# Substitutions in a minibinder for an ArsR-family transcriptional regulator

The target, an ArsR-family transcriptional regulator from Pseudomonadota: MRPHDKFIDQSKALAGEPRILILQWLKHSREHFSHQITGDPALIGVCVTLITEKLGMSQPTVSRHLDLLKQAGFLRVKKIGKWAFYSRDETAIDEYKAWLIEQV

The starting binder, 63 residues long: SIRRRAMYYLIKFFNDEYTPEIIAELRRFVRQAERETDDPTLRILIELLKSILGELERQLAAQ

The predicted pose of the binder on its target:
């Protein structure tokens, strides 16, 4: 895949209000998910159950949004036991921002 | 150009640099760009900005 195509695919993955919400909440995960008892959301990520509750959508729908963001490279998943914890991939996000700046 | 302005607003979002004034500017820009843009790639960026605008307007309504 050419670099331009990668960033366009990333833009497609971001184009949805639930996916924008997920990214913004994970940017400030201690503020939004301070009630997570399994671990510090800023250190291990946020479990899919809490993201689902906050979005108010079905878990299959939320999992699809998370998969789209992960496949685009914007999220990392950490599995601890049976739980999956999602966090932002800041390196990938910074690369996407650099591409945006190059286009200006 | 529409492409350059779209990139400007995307950069503002990722840097947390939106103010109510900039949100109003984005709203006007998205409305205009939707009418004027035939380029499929640019339409993807405009759809992304629409998603961002929706979230920013929700934040404003929640104070």
């Amino acid at each position: 895949m050419r670099p331009h195509d990668k960033f366009i695919d990333q833009s497609k993955a971001l184009a949805g209000e639930p996916r924008i919400l997920i990214l913004q909440w994970l940017k400030h995960s201690r503020e939004h998910f301070s009630h997570q008892i399994t671990g510090d959301p800023a250190l291990i990520g946020v479990c899919v159950t809490l993201i689902t509750e906050k979005l108010g959508m079905s878990q299959p729908t939320v999992s699809r949004h998370l998969d789209l963001l992960k496949q685009a490279g914007f999220l990392r998943v950490k599995k601890i036991g049976k739980w999956a914890f999602y966090s932002r991939d800041e390196t990938a996000i910074d690369e996407y921002k650099a591409w945006l700046i190059e286009q200006v | 150009s529409i492409r350059r302005r779209a990139m400007y607003y995307l950069i503002k979002f990722f840097n947390d640099e939106y103010t109510p004034e900039i949100i109003a500017e984005l709203r006007r820009f998205v409305r205009q760009a939707e009418r004027e843009t035939d380029d499929p790639t640019l339409r993807i960026l405009i759809e992304l900005l629409k998603s961002i605008l929706g979230e920013l307007e929700r934040q404003l309504a929640a104070q």

The site was mostly helical. The binder's first helix lay against target residues from Tyr96 to Val104 and also reached target Ile20 and Gln24. Its third helix followed the target from Ile8 to Leu21, while binder Asp16, in a loop, formed a salt bridge with target Lys27. All structures and binding effects described here were computed, not measured.

## 1. Positions 11 and 14

Given leucine in place of Ile11 and valine in place of Phe14, the variant was expected to fall far short of the starting design in binding. In the first helix, Ile11 had rested against target Leu100 and Ile101, and Phe14 against target Tyr96, Lys97 and Leu100. The variant could not be placed reliably on the target. Loss of the large ring was a plausible cause, but neither substitution was isolated.

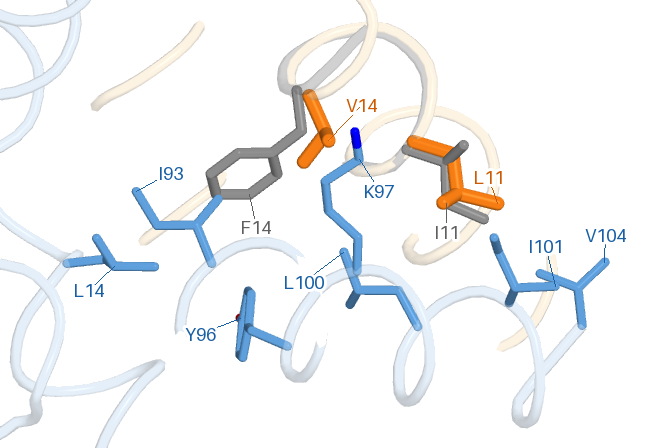
Leucine in place of Ile11 and valine in place of Phe14, overlaid on the earlier pose near target Tyr96, Lys97, Leu100 and Ile101, with old side chains gray, new ones orange and target residues blue. In every panel, a dashed line is a polar contact in that particular model; only those that persist from model to model count as bonds in the text.

## 2. Position 45

Histidine in place of Leu45 produced much tighter predicted binding. The leucine, in the third helix, had only grazed target Ser11. Histidine lay against that serine, hydrogen-bonded to it and reached target Trp99, suggesting that a flat ring fitted this spot better than a branched aliphatic chain. This variant became the running best.

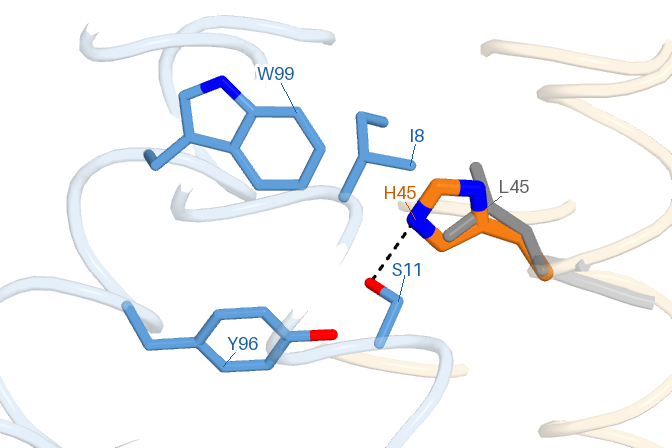
Histidine in place of Leu45, with target Ile8, Ser11, Tyr96 and Trp99.

## 3. Positions 41 and 48

Once it carried glutamate in place of Thr41 and alanine in place of Leu48, the binder was predicted to bind more tightly. Glu41 kept the threonine's contact with target Ile8 and added a hydrogen bond to target His4. Further along the third helix, Ala48 retained target Leu14 but gave up target Ser11 and Ala15. Longer reach or reduced crowding could have explained the gain, and both substitutions were carried forward.

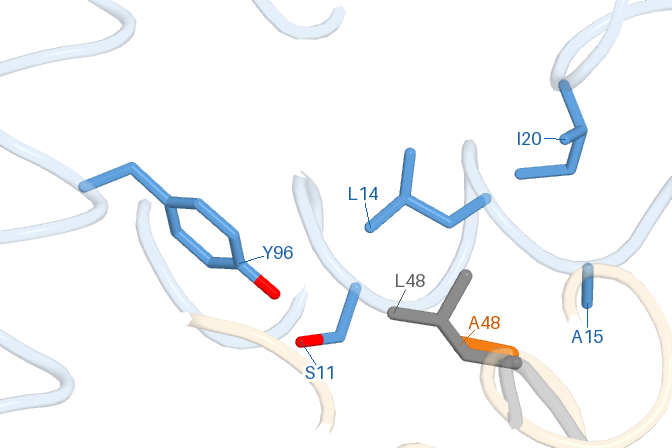
Alanine in place of Leu48, with target Ser11, Leu14 and Ala15.

## 4. Position 45

The variant with phenylalanine in place of His45, set against the running best, was modelled as a roughly equivalent binder. Phenylalanine lost the hydrogen bond to target Ser11 but sat against target Ile8, Ser11 and Trp99. The ring common to both residues therefore seemed more important than the hydrogen bond. Histidine was retained.

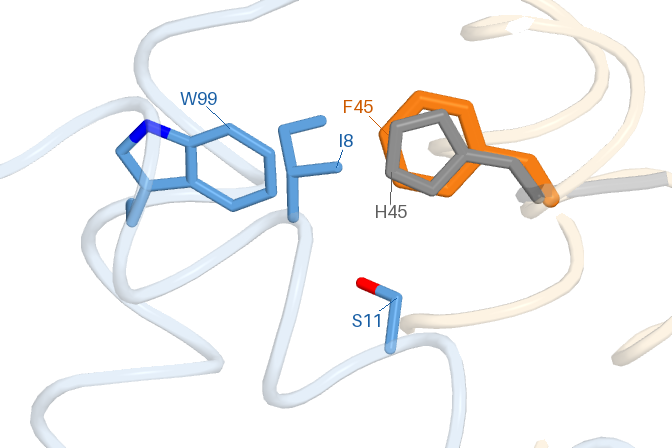
Phenylalanine in place of His45, with target Ile8, Ser11 and Trp99.

## 5. Positions 41 and 59

With threonine in place of Glu41 and tryptophan in place of Gln59, the binder's hold was expected to loosen. Thr41 still touched target Ile8 but no longer reached target His4. Late in the third helix, Trp59 gave up the glutamine's hydrogen bond to target Gln24 and found no lasting contact. Either lost polar interaction could have contributed, and neither substitution was kept.

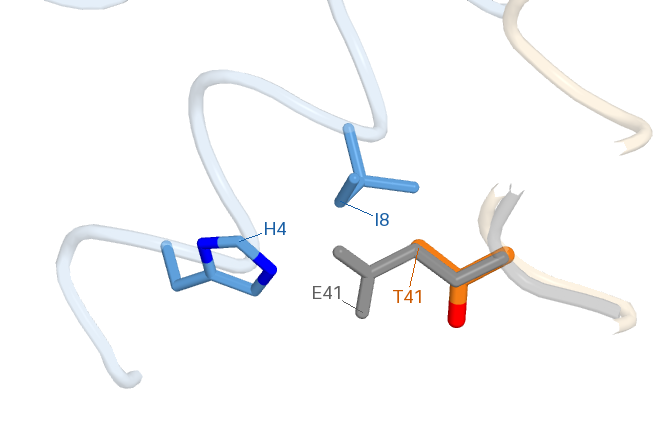
Threonine in place of Glu41, with target His4 and Ile8.

## 6. Position 44

Tryptophan in place of Ile44 appeared highly detrimental to predicted binding. The isoleucine had fitted against target Ile8, Ser11 and Lys12, whereas tryptophan exchanged the serine for target Ala15. Binder Asp16 also lost its salt bridge to target Lys27. The bulky indole may have disturbed the seating of the third helix, and Ile44 stayed.

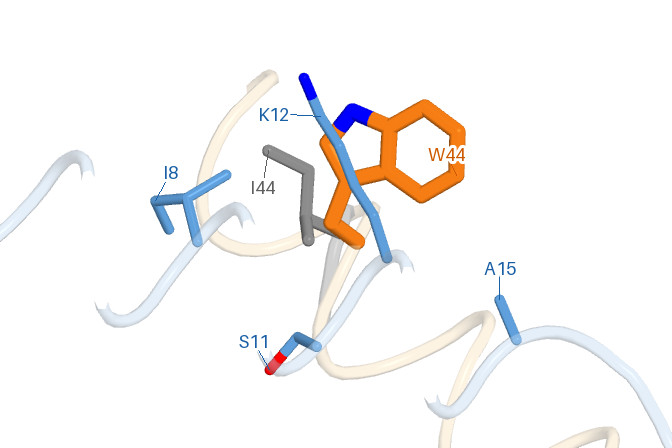
Tryptophan in place of Ile44, with target Ile8, Ser11, Lys12 and Ala15.

## 7. Positions 11 and 13

Given phenylalanine in place of Ile11 and tyrosine in place of Phe13, the variant was expected to bind far more weakly than the running best. Phe11 kept target Leu100 and Ile101 and added target Lys97. Tyr13 hydrogen-bonded to target Gln24 but lost the original ring's packing against target Ile20 and Leu23. A hydroxyl beside a nonpolar patch, or excess bulk at position 11, may have been responsible.

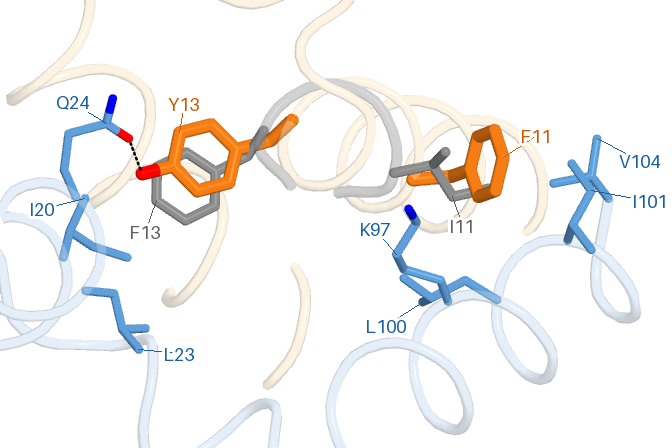
Phenylalanine in place of Ile11 and tyrosine in place of Phe13, with target Ile20, Leu23, Gln24, Lys97, Leu100 and Ile101.

## 8. Position 7

Tyrosine in place of Met7 produced weaker computed binding. From the first helix, both side chains met target Trp99, Leu100 and Gln103, so the local contacts did not explain the difference. Elsewhere, binder His45 parted from target Trp99, hinting that the rigid ring forced adjustments that flexible methionine did not. Met7 was kept.

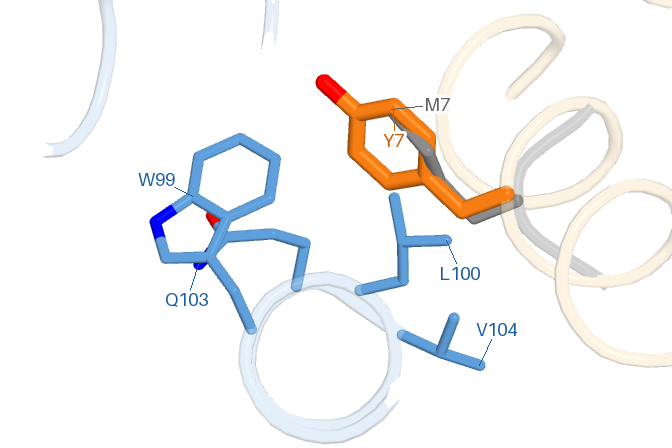
Tyrosine in place of Met7, with target Trp99, Leu100, Gln103 and Val104.

## 9. Position 55

Once it carried arginine in place of Glu55, the binder was predicted to bind much as before. The glutamate, in the third helix, had sat near the like charge of target Glu17. Arginine formed a salt bridge there and preserved the packing against target Ile20 and Leu21. The charge pair apparently added little, perhaps because water screened it, and the running best was unchanged.

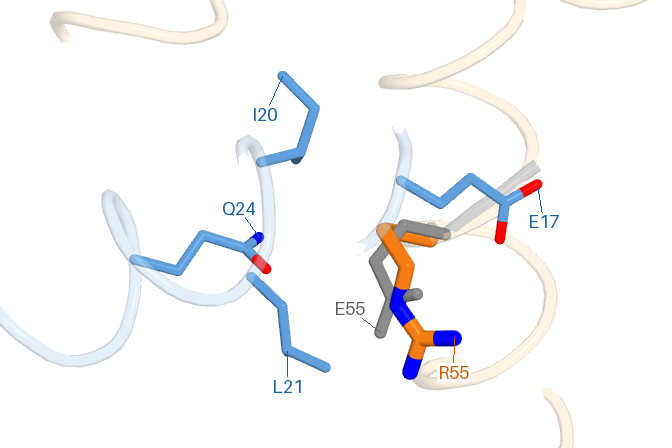
Arginine in place of Glu55, with target Glu17, Ile20 and Leu21.

## 10. Positions 14 and 41

The variant with leucine in place of Phe14 and isoleucine in place of Glu41 was a weaker predicted binder than the running best. The leucine kept target Ile93, Tyr96 and Lys97 but did not reach target Leu14 or Phe74, and its backbone hydrogen bond moved from target Lys27 to Arg88. Ile41 lost target His4 and only brushed target Ile8. Reduced reach at either position could have accounted for the decline.

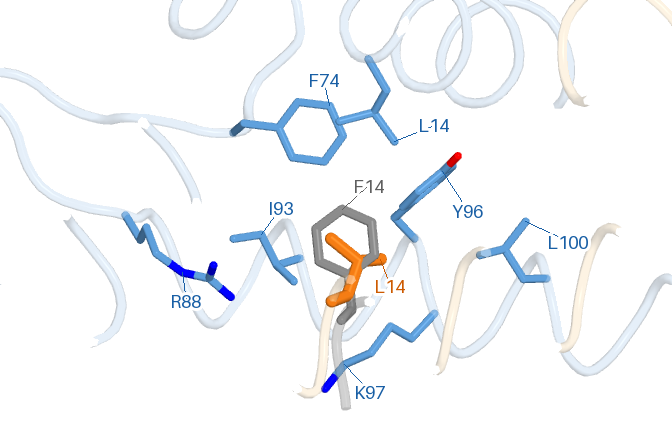
Leucine in place of binder Phe14, with target Leu14, Phe74, Arg88, Ile93, Tyr96 and Lys97.

## 11. Positions 10 and 52

With asparagine in place of Leu10 and methionine in place of Ile52, the binder's hold was expected to loosen sharply. Leu10 had covered target Leu100, and Ile52 had met target Ile20. No dependable bound arrangement emerged, so new contacts could not be assigned. A polar amide facing a hydrophobic surface was a likely liability, although methionine could have shared the blame. Both were dropped.

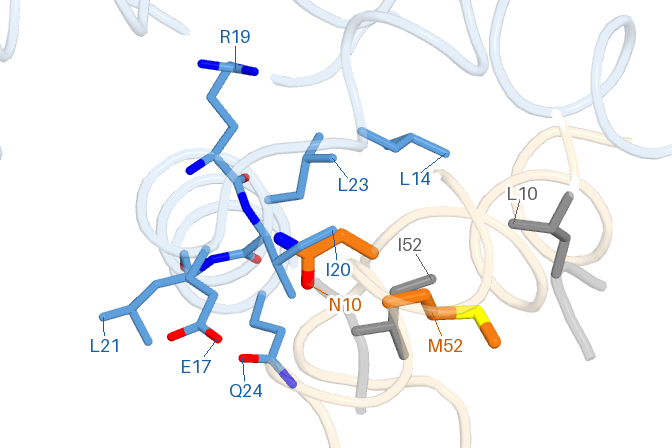
Asparagine in place of Leu10 and methionine in place of Ile52, overlaid on the earlier pose near target Leu14, Ile20, Leu23 and Gln24.

## 12. Positions 2 and 48

Arginine in place of Ile2, together with proline in place of Ala48, appeared detrimental to modelled binding. Neither residue at position 2 engaged the target consistently. Pro48 added target Ser11 and Ala15 to the alanine's contact with target Leu14, but binder Glu41 and Ile44 lost some packing. Proline lacks a backbone amide hydrogen and may have distorted the third helix. The pair was not retained.

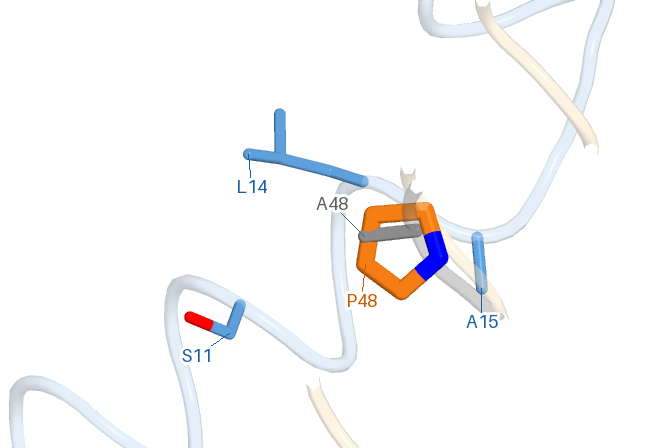
Proline in place of Ala48, with target Ser11, Leu14 and Ala15.

## 13. Positions 52 and 56

Given valine in place of Ile52 and lysine in place of Leu56, the variant was expected to roughly equal the running best in binding. Valine, also branched and nonpolar, maintained the contact with target Ile20, while position 56 only skimmed target Gln24 in either form. The third helix seemed to tolerate both substitutions, but neither was carried forward.

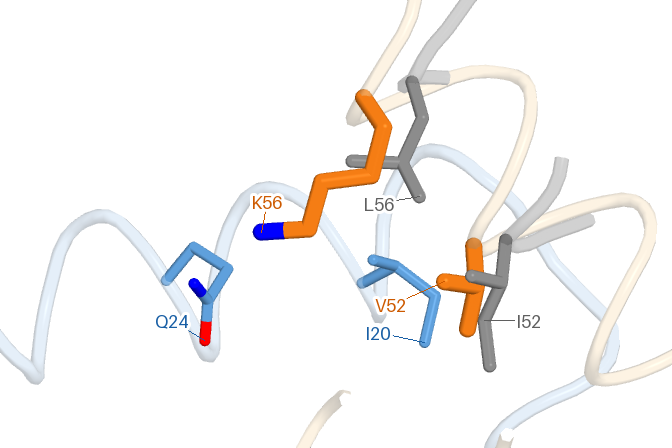
Valine in place of Ile52 and lysine in place of Leu56, with target Ile20 and Gln24.

## 14. Positions 51 and 54

Tryptophan in place of Ser51 and lysine in place of Gly54 produced weaker predicted binding. Ser51 had nestled against target Ala15, Gly16 and Glu17, hydrogen-bonding to the glycine's backbone. Tryptophan extended to target Ile20 but lost that bond, while Lys54 turned a marginal contact with target Glu17 into a salt bridge. The additions may not have compensated for a small polar residue's fit against the target loop. Neither was kept.

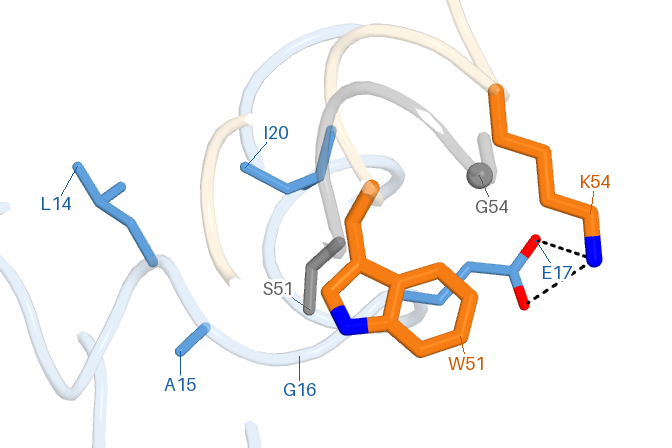
Tryptophan in place of Ser51 and lysine in place of Gly54, with target Ala15, Gly16, Glu17 and Ile20.

## 15. Positions 41 and 55

Once it carried tryptophan in place of Glu41 and valine in place of Glu55, the binder was predicted to bind more tightly. Trp41 gave up target His4 but spanned target Ile8, Trp99 and Gln103, while binder Met7 and His45 lost touch with that target tryptophan. Val55 kept target Ile20 and Leu21 and lay against target Glu17 without a like charge.

Because removing that repulsion with arginine had changed little, broader nonpolar packing seemed the likelier explanation, although neither substitution could be credited alone. This variant became the running best.

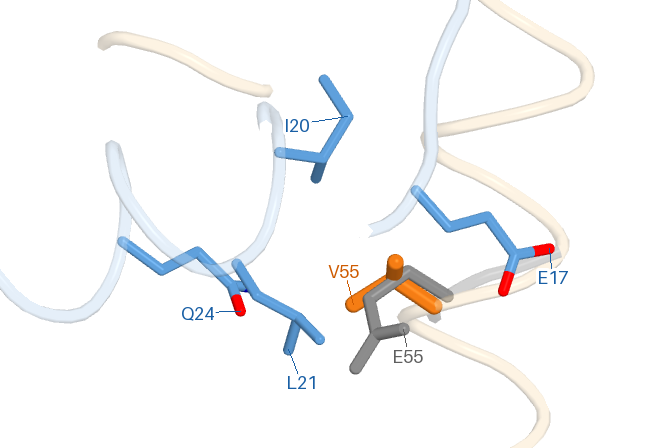
Valine in place of Glu55, with target Glu17, Ile20 and Leu21.

## 16. Position 14

The variant with tryptophan in place of Phe14, set against the new running best, was computed to be a comparable binder. The indole preserved the contacts with target Leu14, Phe74, Ile93, Tyr96 and Lys97 and added target Leu23. This pocket apparently accepted either large aromatic residue, and phenylalanine remained.

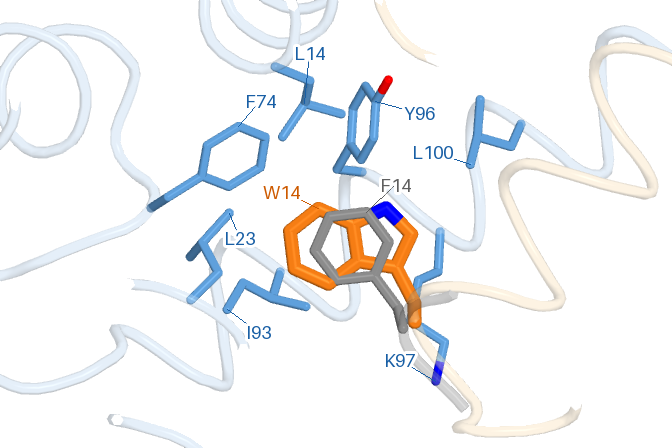
Tryptophan in place of binder Phe14, with target Leu14, Leu23, Phe74, Ile93, Tyr96 and Lys97.

## 17. Positions 30 and 31

With isoleucine in place of Val30 and glutamate in place of Arg31, the binder's hold was expected to stay about the same. Both positions lay in the second helix and made no persistent contact with the target before or after, which probably explained why even a charge reversal mattered little. The running best stood.

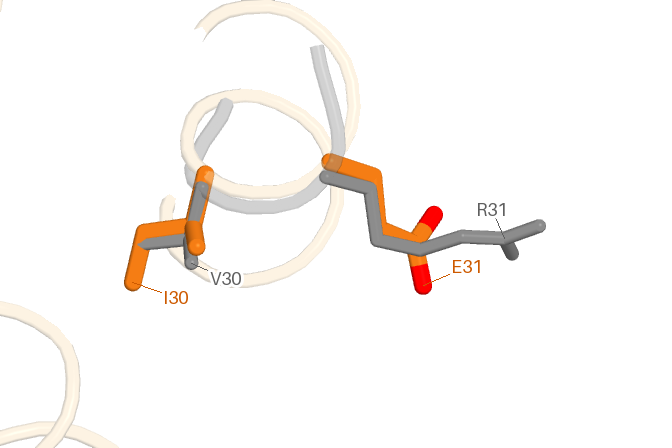
Isoleucine in place of Val30 and glutamate in place of Arg31, with no target residue near enough to be drawn.

## 18. Position 59

Asparagine in place of Gln59 appeared largely inconsequential for predicted binding. The shorter side chain still hydrogen-bonded to target Gln24, suggesting that either amide could serve at this end of the third helix. Glutamine was retained.

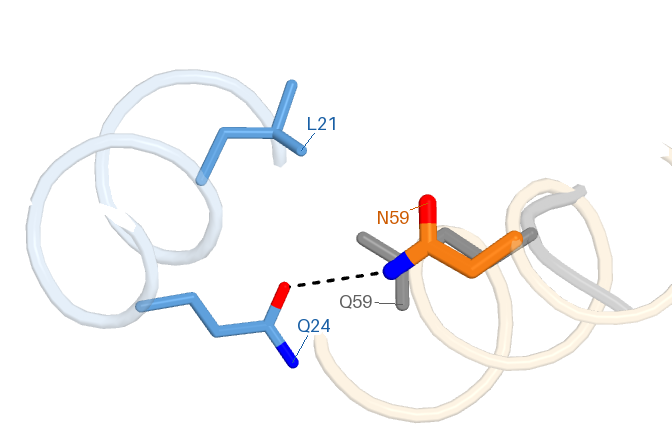
Asparagine in place of Gln59, with target Leu21 and Gln24.

## The final design and the target's preferences

Variant 15 was the best overall, with far stronger predicted binding than the start. It carried tryptophan in place of Thr41, histidine in place of Leu45, alanine in place of Leu48 and valine in place of Glu55.

Its sequence: SIRRRAMYYLIKFFNDEYTPEIIAELRRFVRQAERETDDPWLRIHIEALKSILGVLERQLAAQ

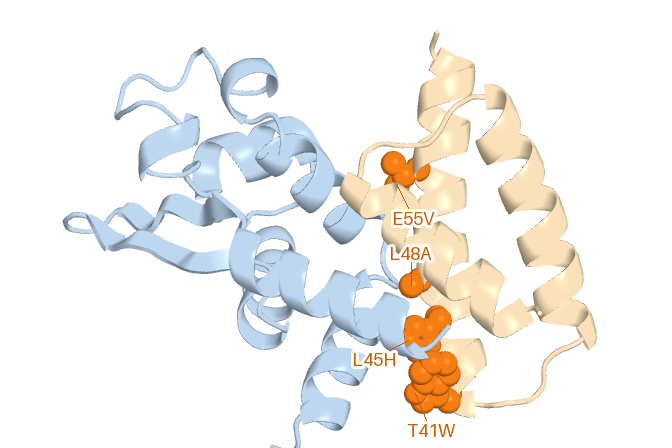
The whole final complex, with the target pale blue, the binder pale orange and side chains that differ from the start as orange spheres.

On the binder's first helix, the predictions favored a hydrophobic face: flexible methionine at 7 and aliphatic residues at 10 and 11 around target Leu100, phenylalanine at 13 against target Ile20 and Leu23, and phenylalanine or tryptophan at 14 reaching target Phe74 and Tyr96.

On the third helix, they favored tryptophan at 41 paired with valine at 55, isoleucine at 44, an aromatic ring at 45 beside target Ser11, and a branched nonpolar residue at 52. The best designs also had a small alanine at 48, serine at 51 bonded to the backbone of target Gly16, and an amide at 59 for target Gln24.

The predictions argued against tyrosine at binder position 7 and tryptophan at 44. Less directly, paired substitutions cautioned against smaller aliphatic residues at 14, added polarity at 10 or 13, bulky rings at 11, 51 or 59, and proline at 48. New salt bridges to target Glu17 brought no net predicted gain, suggesting that this target rewarded well-fitted side chains more than added charge pairs.